# Shaping a nanobody against MntR

An arginine stands out on a helical face of MntR, a bacterial transcriptional regulator. In the starting model, all three binding loops (CDRs) of a nanobody reach this one side chain, which offers both a positive charge and a long stem to lean against. Every structure and binding outcome here comes from prediction, and none has been measured.

The target sequence: MPDSLSASKQDYLETILDFSQETGVARSVDIARTLGVSRASVNKSLGALRDSGLVEHEHYGNIRLTTVGLKMARAVRARHNALKMFLTEILGVDEETAEHDACRMEHAISRTTAQKLEEYLASLKK

The starting nanobody: QVQLVESGGGLVQPGRSLRLSCAASGYFLAYYYAAWYRQAPGKQRELVASITSRGRLNYADSVKGRFTISRDNGKNTVYLQMNSLKPEDTAVYYCNVEDLDYWGQGTQVTVSS

Structure prediction before any mutation:
Amino acid sequence: MPDSLSASKQDYLETILDFSQETGVARSVDIARTLGVSRASVNKSLGALRDSGLVEHEHYGNIRLTTVGLKMARAVRARHNALKMFLTEILGVDEETAEHDACRMEHAISRTTAQKLEEYLASLKK
Amino acid sequence: QVQLVESGGGLVQPGRSLRLSCAASGYFLAYYYAAWYRQAPGKQRELVASITSRGRLNYADSVKGRFTISRDNGKNTVYLQMNSLKPEDTAVYYCNVEDLDYWGQGTQVTVSS
């Protein structure tokens, strides 16, 4: 499922999840700032995500993940976190570089590879 | 498969400190949203503190300035440092990851003179 979702849509879902957990609400202005895109682009992408059943619009520009959207957002985060953990804790890459590289790598690798990485890292945490 | 084990609770006098630990096995905690909840008898479980994937910290008003959440990715552990404990802090404390429906047995904190 995450592999079939565009990289842009995956970034939106993860960003929405971040704000939902940090402040309780995700707003289009915050998404635009975080992703470095225009508010018009955010509104267009949120529309597509809503049409796919992944987000809901609330009053005053508030955005919420649906049950399916939350599942997908968590899968994207798991892939990101596994890559970042591998880069920092196994390879010794600094935090800033690892964050940057993980963001790129997560869209380039297959679900199968990401799953194997997650399993490997979990095996180290008995 | 995923197990979260809370520890570090105990009986302490008001004004003292405790440090709670949440260790995970079969699951990798680094960079995930993690939270501490507490539940006193007859009350609903309430959020106490959380740390987001990007490291933002949030606290319930009743514990701000006294409690600190942190994590150690190398030890796969999340902590709650509880200072200046009050009788009102008496509860079973639970950790949680990503607000998933996985709960351990918790660790009892009792603050009484």
């Amino acid at each position: 499922m995450p592999d079939s979702l565009s990289a842009s849509k995956q970034d939106y879902l993860e960003t929405i999840l971040d704000f939902s957990q940090e402040t309780g609400v995700a707003r289009s202005v915050d998404i635009a700032r975080t992703l470095g895109v225009s508010r018009a682009s955010v509104n267009k992408s949120l529309g597509a995500l809503r049409d796919s059943g992944l987000v809901e619009h609330e009053h005053y520009g508030n955005i919420r993940l649906t049950t399916v959207g939350l599942k997908m957002a968590r899968a994207v985060r798991a892939r990101h976190n596994a890559l970042k953990m591998f880069l920092t804790e196994i390879l010794g890459v600094d935090e800033e570089t690892a964050e940057h590289d993980a963001c790129r790598m997560e869209h380039a690798i297959s679900r199968t590879t990401a799953q194997k990485l997650e399993e490997y890292l979990a095996s180290l945490k008995k | 498969q995923v197990q979260l084990v809370e520890s570090g609770g105990g009986l302490v006098q008001p004004g003292r400190s405790l440090r709670l630990s949440c260790a995970a096995s079969g699951y990798f905690l680094a960079y995930y949203y993690a939270a501490w909840y507490r539940q006193a008898p007859g009350k609903q479980r309430e959020l106490v503190a959380s740390i987001t994937s990007r490291g933002r910290l949030n606290y319930a008003d009743s514990v701000k300035g006294r409690f600190t959440i942190s994590r150690d990715n190398g030890k796969n552990t999340v902590y709650l440092q509880m200072n200046s404990l009050k009788p009102e802090d008496t509860a079973v404390y639970y950790c949680n990851v990503e607000d998933l429906d996985y709960w351990g047995q918790g660790t009892q904190v009792t603050v009484s003179s």

Residues are numbered sequentially along each chain, without an antibody numbering scheme. The arginine is MntR's R77. To one side, CDR1 covers the target's N81, K84, M85, E95 and K125. To the other, CDR2 faces its acidic D18 and E22, while CDR3 reaches its Q21 and R74.

All mutations are in the nanobody. Each design is built from and compared with the current lead, the best design so far, which at first is the starting sequence.

## CDR1 and its neighbors

What does Y27H/Y33W/T52S do? In CDR1, Y27 grazes the target's K125 and Y33 rests on its Q21, while T52 in CDR2 lies against its E22. The design underperforms in silico. It has no reliable placement on MntR, so contacts cannot tell us which mutation is responsible.

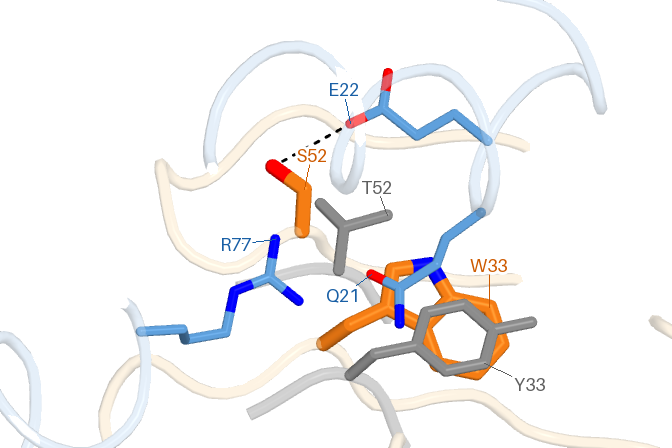
Y33W and T52S near MntR's Q21, E22 and R77, with old side chains in gray, new ones in orange and target residues in blue. Only one of the repeated predictions is pictured each time, with dashes for its possible hydrogen bonds; the text counts only contacts that most of the models share.

How does Y33W fare alone, enlarging the ring that rests on the target's Q21? Computed binding goes down sharply, and the model settles on no convincing complex. Tryptophan is broader than tyrosine and lacks its hydroxyl, and it may fit poorly among the neighbors it has in the starting sequence.

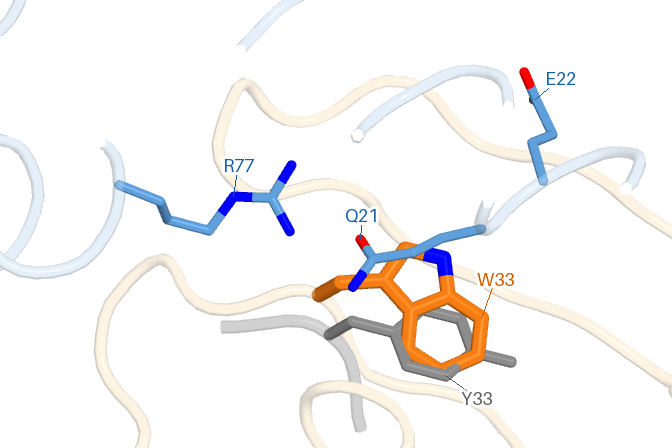
Y33W beside target residues Q21, E22 and R77.

What about a larger ring elsewhere in CDR1, with F28W? The phenylalanine lies across MntR's N81, M85 and K125. The mutation is predicted to be harmless but brings no gain, so it is not kept. W28 retains M85 and K125 and trades N81 for the target's E89, while the nanobody's A30 and Y31 settle against M85. This patch appears to have room for either aromatic.

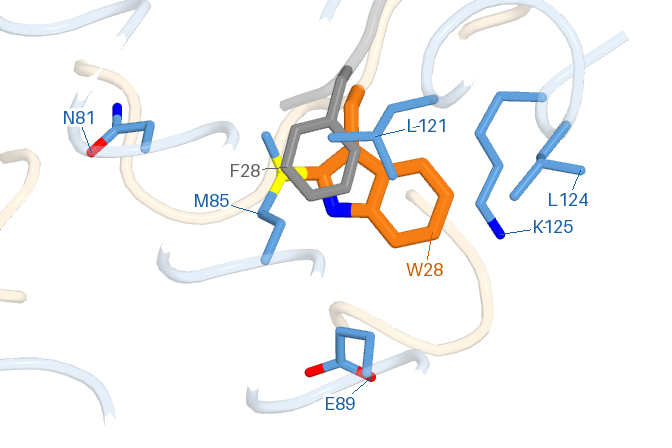
F28W among MntR's N81, M85, E89 and K125.

What happens when F28N/T52V/E98G alters all three loops? F28 covers the target's M85 patch and T52 touches its E22. E98, in CDR3, forms salt bridges with MntR's R74 and R77 and hydrogen-bonds to its Q21. The combination is computed to be highly unfavorable, and no dependable binding mode emerges. Losing either the aromatic ring or the acid could be costly, but the mutations cannot be judged separately.

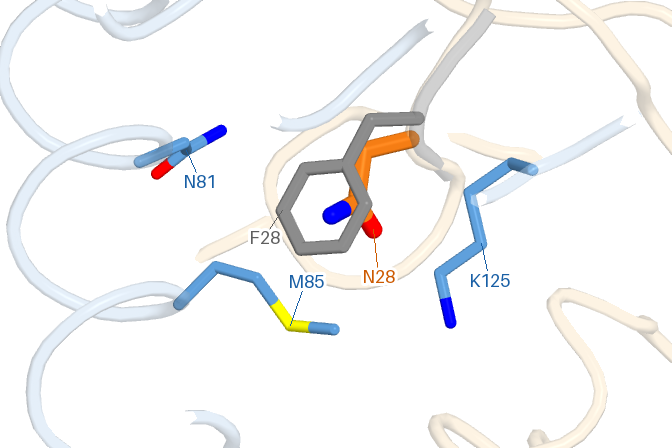
F28N laid onto the earlier design's pose, with target residues N81, M85 and K125.

How does Y33P affect the spot where tyrosine meets the target's Q21? The modelled interface deteriorates badly, leaving the nanobody's position uncertain. Proline removes the aromatic surface, restricts the backbone and has no amide hydrogen to donate, any of which might unsettle the end of CDR1.

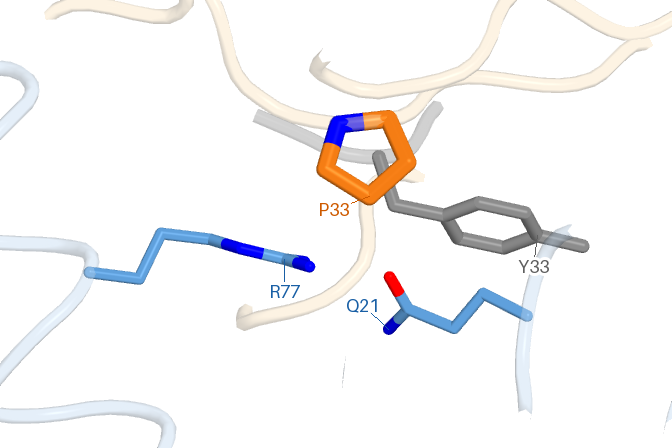
Y33P next to MntR's Q21 and R77.

Would Y33N, a small amide in place of that ring, suit the target's Q21? It is predicted to be very harmful, and no trustworthy complex is available to inspect. Asparagine can hydrogen-bond and leaves the backbone flexible, so this result and the proline one together suggest that position 33 needs a broad packing surface.

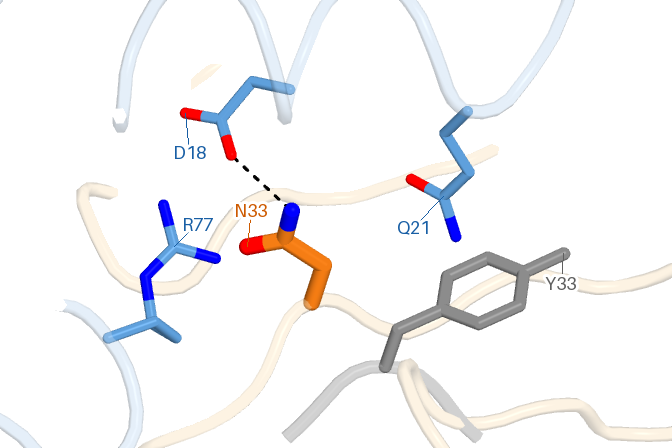
Y33N with target residues D18, Q21 and R77.

What follows from A30K, where a CDR1 alanine only brushes MntR's N81 and M85? Computed binding drops steeply. The model cannot place this nanobody with confidence, so the cause stays open, although a long, charged side chain may be hard to accommodate so near the target's nonpolar methionine.

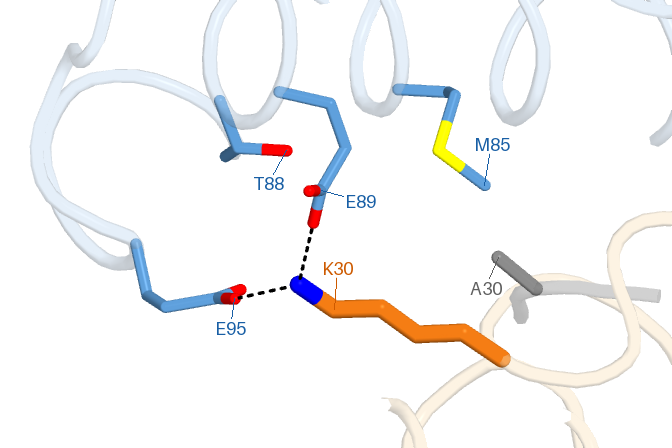
A30K near MntR's M85, T88, E89 and E95.

## The loops around the target's Q21 and E22

How does Y27H/T52S/D99N compare? Y27 lightly touches the target's K125, T52 sits against its E22, and D99 in CDR3 skims its R74. This design outperforms the starting sequence in silico and becomes the current lead, carrying all three mutations forward.

S52 stays against MntR's E22 and adds a hydrogen bond to it, N99 just reaches its Q21, and H27 has no lasting contact. The nanobody's Y31 gains packing on the target's M85, while G26 loses a backbone hydrogen bond to its K125. The smaller serine may aim its hydroxyl more freely than threonine, but the credit belongs to the set.

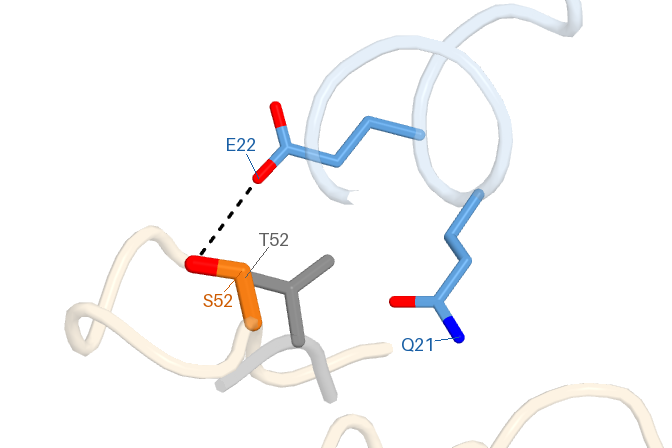
T52S beside target residues Q21 and E22.

What does E98N change? In the current lead, this CDR3 glutamate pairs with MntR's R77, hydrogen-bonds to its Q21 and makes a backbone hydrogen bond to its R74. The mutation is computed to be strongly unfavorable, with no well-defined complex. Asparagine is shorter and neutral, so the loss plausibly reflects a need for both reach and negative charge opposite R77.

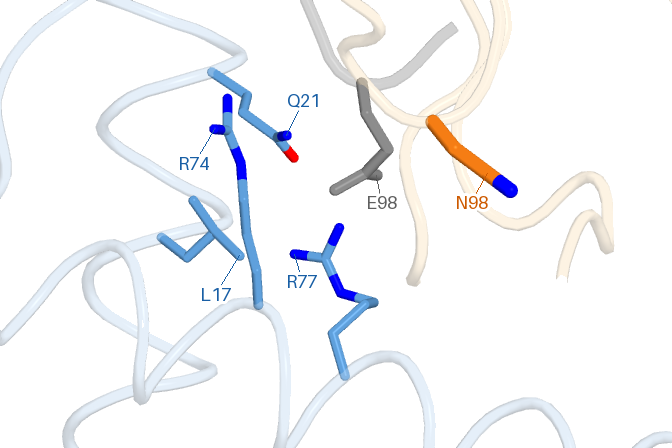
E98N laid onto the earlier design's pose, with MntR's L17, Q21, R74 and R77.

And Y31V/S53Q/N99S? Y31 in CDR1 nestles among the target's N81, K84, M85 and E95, hydrogen-bonding to its T88 and E95. S53 in CDR2 bonds to MntR's R77, and N99 is marginally in touch with its Q21. The design underperforms by a wide margin in silico, and its placement is unresolved. Valine cannot span tyrosine's reach and glutamine may crowd the serine's site, though neither effect is isolated.

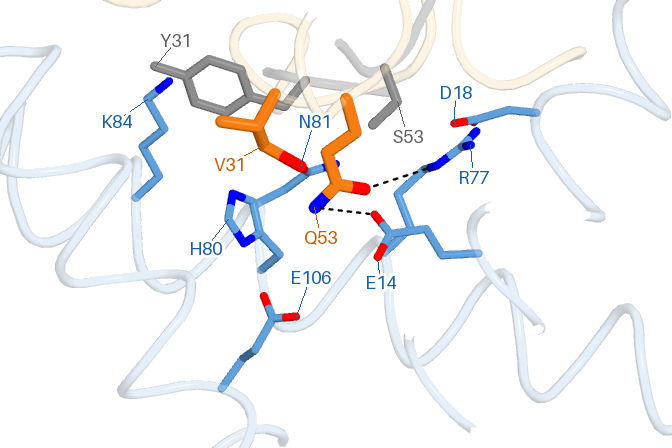
Y31V and S53Q with target residues including D18, R77, N81 and K84.

What comes of Y33W/N99D/L100W? Y33 leans on MntR's Q21, while N99 and L100 in CDR3 make glancing contact with its Q21 and R74, respectively. Computed binding is essentially unchanged, and the current lead stays. W33 rests on Q21, D99 forms a salt bridge with R74, and W100 finds no steady partner. Elsewhere, G26 regains its bond to the target's K125 and H27 engages its E118, but E98 loses its backbone bond to R74. Gains and losses may cancel.

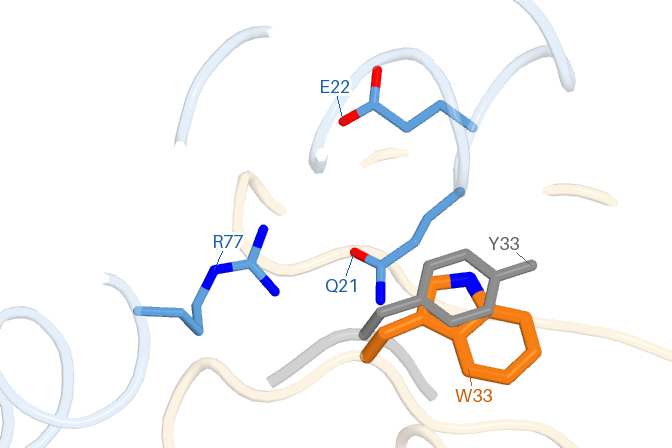
Y33W shown with MntR's Q21, E22 and R77.

What if Y33W alone is made in the current lead, again replacing the tyrosine on the target's Q21? The modelled interface improves, and this design becomes the current lead, adding W33 to H27, S52 and N99.

The indole now spreads over MntR's D18, Q21 and E22. The nanobody's framework residue L47 packs against E22, its S50 hydrogen-bonds there, and its S52 meets D18. In exchange, F28 leaves the target's N81 and A82, and Y31 loses its bond to T88. The same mutation is predicted to be very harmful in the starting sequence, so its value depends on the background. Perhaps the smaller residue at 52 makes room, but S52 and H27 also accompany W33 in designs that bring no gain. Those have D99, which hints that N99 matters too.

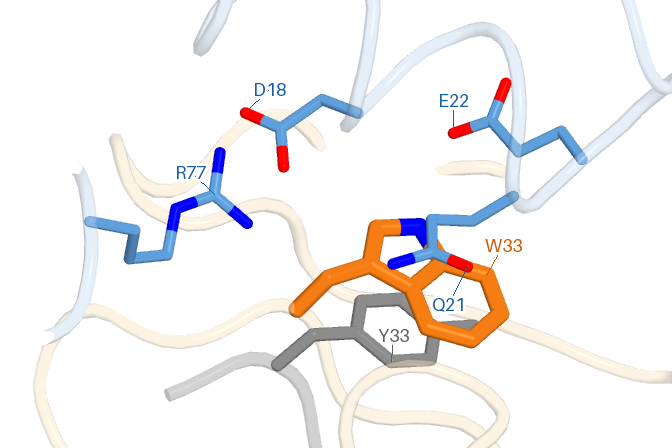
Y33W among target residues D18, Q21, E22 and R77.

## CDR2 and the acidic helix

How does R56L play out? This CDR2 arginine lies on MntR's F19 and forms a salt bridge with its E22. Computed binding goes down a long way. Leucine touches E22 but cannot pair with its charge, and the F19 contact disappears. W33 slips off the target's D18 and E22, and Y31 stops packing on its E95, although F28 and S52 recover earlier contacts. The arginine seems to help hold this side of the interface in position.

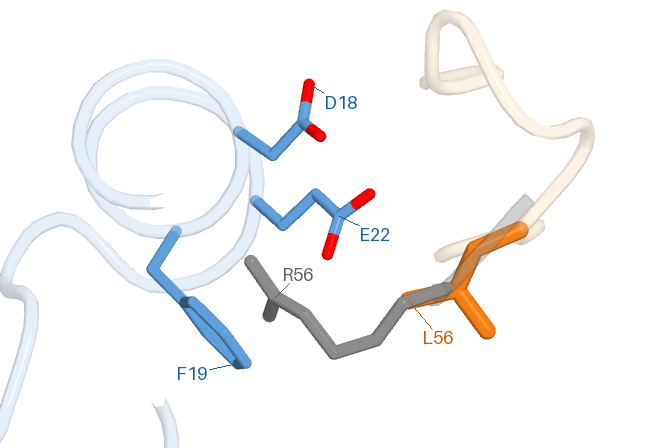
R56L near MntR's D18, F19 and E22.

Can lysine, in R56K, take over the arginine's contacts with the target's F19 and E22? The swap is predicted to be harmful, though less so than leucine. K56 lies against E22 without a salt bridge and misses F19. W33 again loses MntR's D18 and E22, and L47 loses E22, while F28 and Y31 regain some contacts. Positive charge alone appears insufficient, perhaps because arginine's longer reach and flat guanidinium group serve both partners at once.

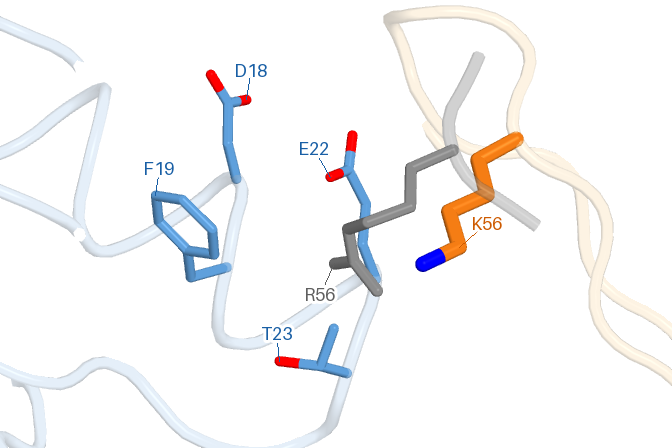
R56K with target residues D18, F19, E22 and T23.

What is the effect of removing a hydroxyl with S53A? The serine hydrogen-bonds to MntR's D18 and R77, and its backbone also bonds to D18. The modelled interface deteriorates. Alanine hardly reaches either partner, and W33 and L47 lose the same packing as with R56K. The hydroxyl probably bridges the two oppositely charged target residues and helps seat the loop.

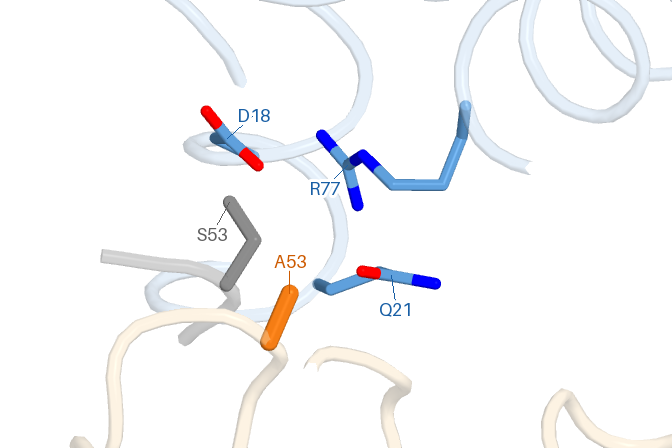
S53A beside MntR's D18, Q21 and R77.

## The surface around the target's M85

Where does A30Y/Y31N/S53T take the design? A30 sits at the fringe of the target's N81 and M85, Y31 lies along its K84, M85 and E95, and S53 links its D18 and R77. The set is computed to be very unfavorable and yields no credible bound arrangement. A tyrosine at 30 apparently does not make up for one lost at 31, although threonine's extra methyl at 53 could also contribute.

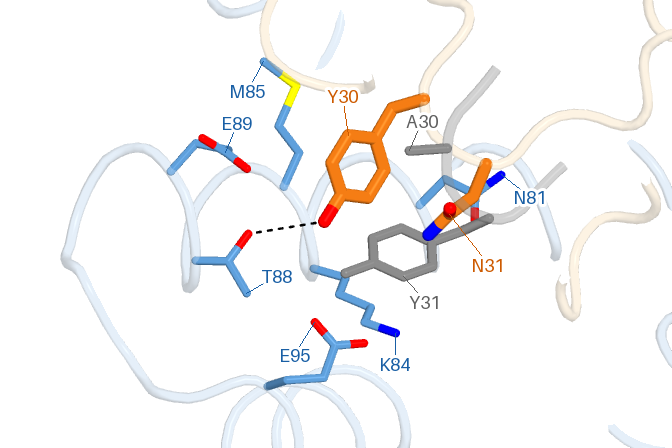
A30Y and Y31N near target residues N81, K84, M85 and E95.

How does the nanobody respond to F28L/S52N/R56D? F28 now contacts MntR's M85, L121, A122 and K125, S52 touches its D18, and R56 pairs with its E22. The design falls far below the current lead in silico, with no clear pose to examine. Aspartate at 56 would face an acidic helix, making repulsion a reasonable suspect, but the other mutations may share the blame.

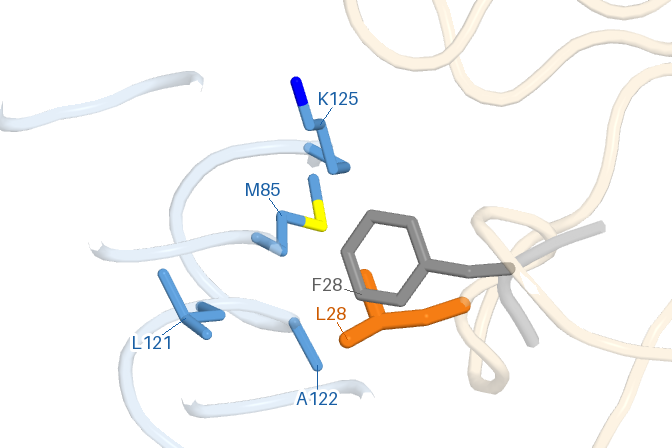
F28L among MntR's M85, L121, A122 and K125.

What does Y31T do by itself? The tyrosine packs along the target's K84, M85 and E95, hydrogen-bonds to E95 and bonds through its backbone to N81. The mutation is predicted to be severely harmful. Threonine is left with a hydrogen bond to N81, and the nanobody's F28 loses touch with MntR's L121 and K125. The long aromatic side chain likely anchors CDR1 and helps position its neighbors.

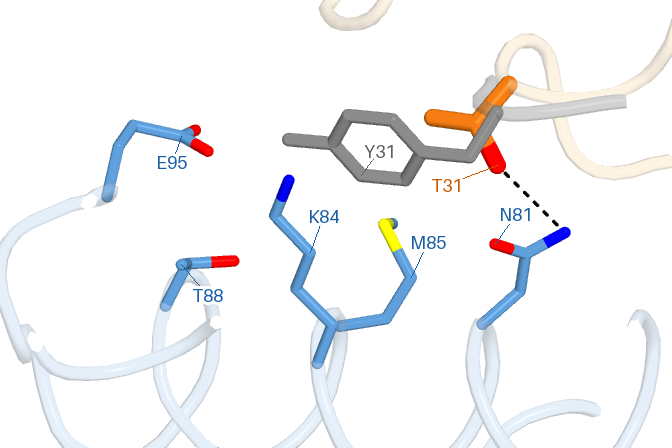
Y31T with target residues N81, K84, M85, T88 and E95.

What results from Y31N/Y32F/L100R? Y31 spans MntR's K84, M85 and E95, its CDR1 neighbor Y32 rests on the target's R77 and N81, and L100 grazes its R74. The modelled interface deteriorates greatly. N31 keeps only K84, F32 preserves the ring's packing and adds the target's A78, and R100 presses a positive charge against R74. The nanobody's R54 gains a salt bridge to MntR's E14, while N99 loses a hydrogen bond to its Q21. The missing tyrosine at 31 and charge repulsion are the likelier causes, though they are not separated here.

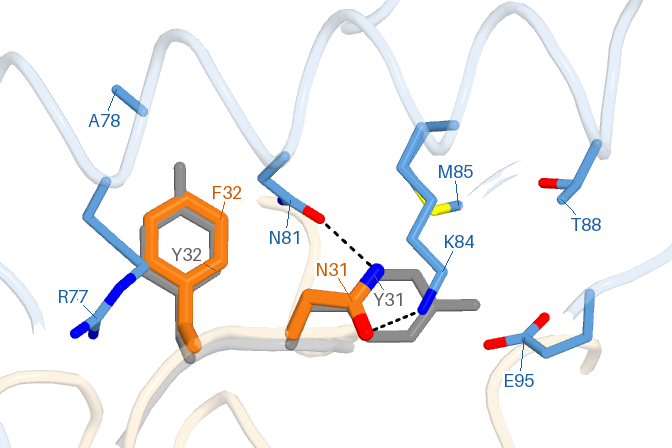
Y31N and Y32F near MntR's R77, A78, N81, K84 and E95.

## The whole interface

The best design overall carries Y27H/Y33W/T52S/D99N. It far outperforms the starting nanobody in silico, and its interface is predicted with moderate confidence.

Its sequence: QVQLVESGGGLVQPGRSLRLSCAASGHFLAYYWAAWYRQAPGKQRELVASISSRGRLNYADSVKGRFTISRDNGKNTVYLQMNSLKPEDTAVYYCNVENLDYWGQGTQVTVSS

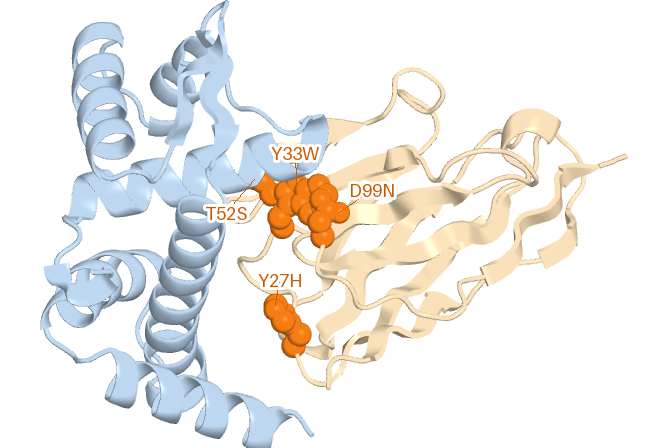
The final complex, with MntR in pale blue, the nanobody in pale orange and side chains that differ from the start as orange spheres.

The predictions favor aromatic side chains in CDR1. Tyrosine at 31 lies along MntR's K84 and M85 and reaches its E95, while phenylalanine at 28 covers the patch around its M85 and L121, with tryptophan tolerated in the starting background. Position 33 needs a large ring over the target's Q21, and tryptophan beats tyrosine only in the design that also has H27, S52 and N99.

Around the charged part of the site, the models prefer closely matched polar groups: serine at 53 between MntR's D18 and R77, arginine at 56 against its F19 and E22, and glutamate at 98 opposite its R77. Serine at 52 and asparagine at 99, which ends up hydrogen-bonded to the target's Q21, are supported as part of a set.

The same predictions argue against small side chains at 31 or 33, lysine at 30, removing the hydroxyl at 53 or the acid at 98, and replacing the arginine at 56, even with lysine. More tentatively, since the evidence comes from combined mutations, they discourage placing an acid beside MntR's E22 or a positive charge beside its R74.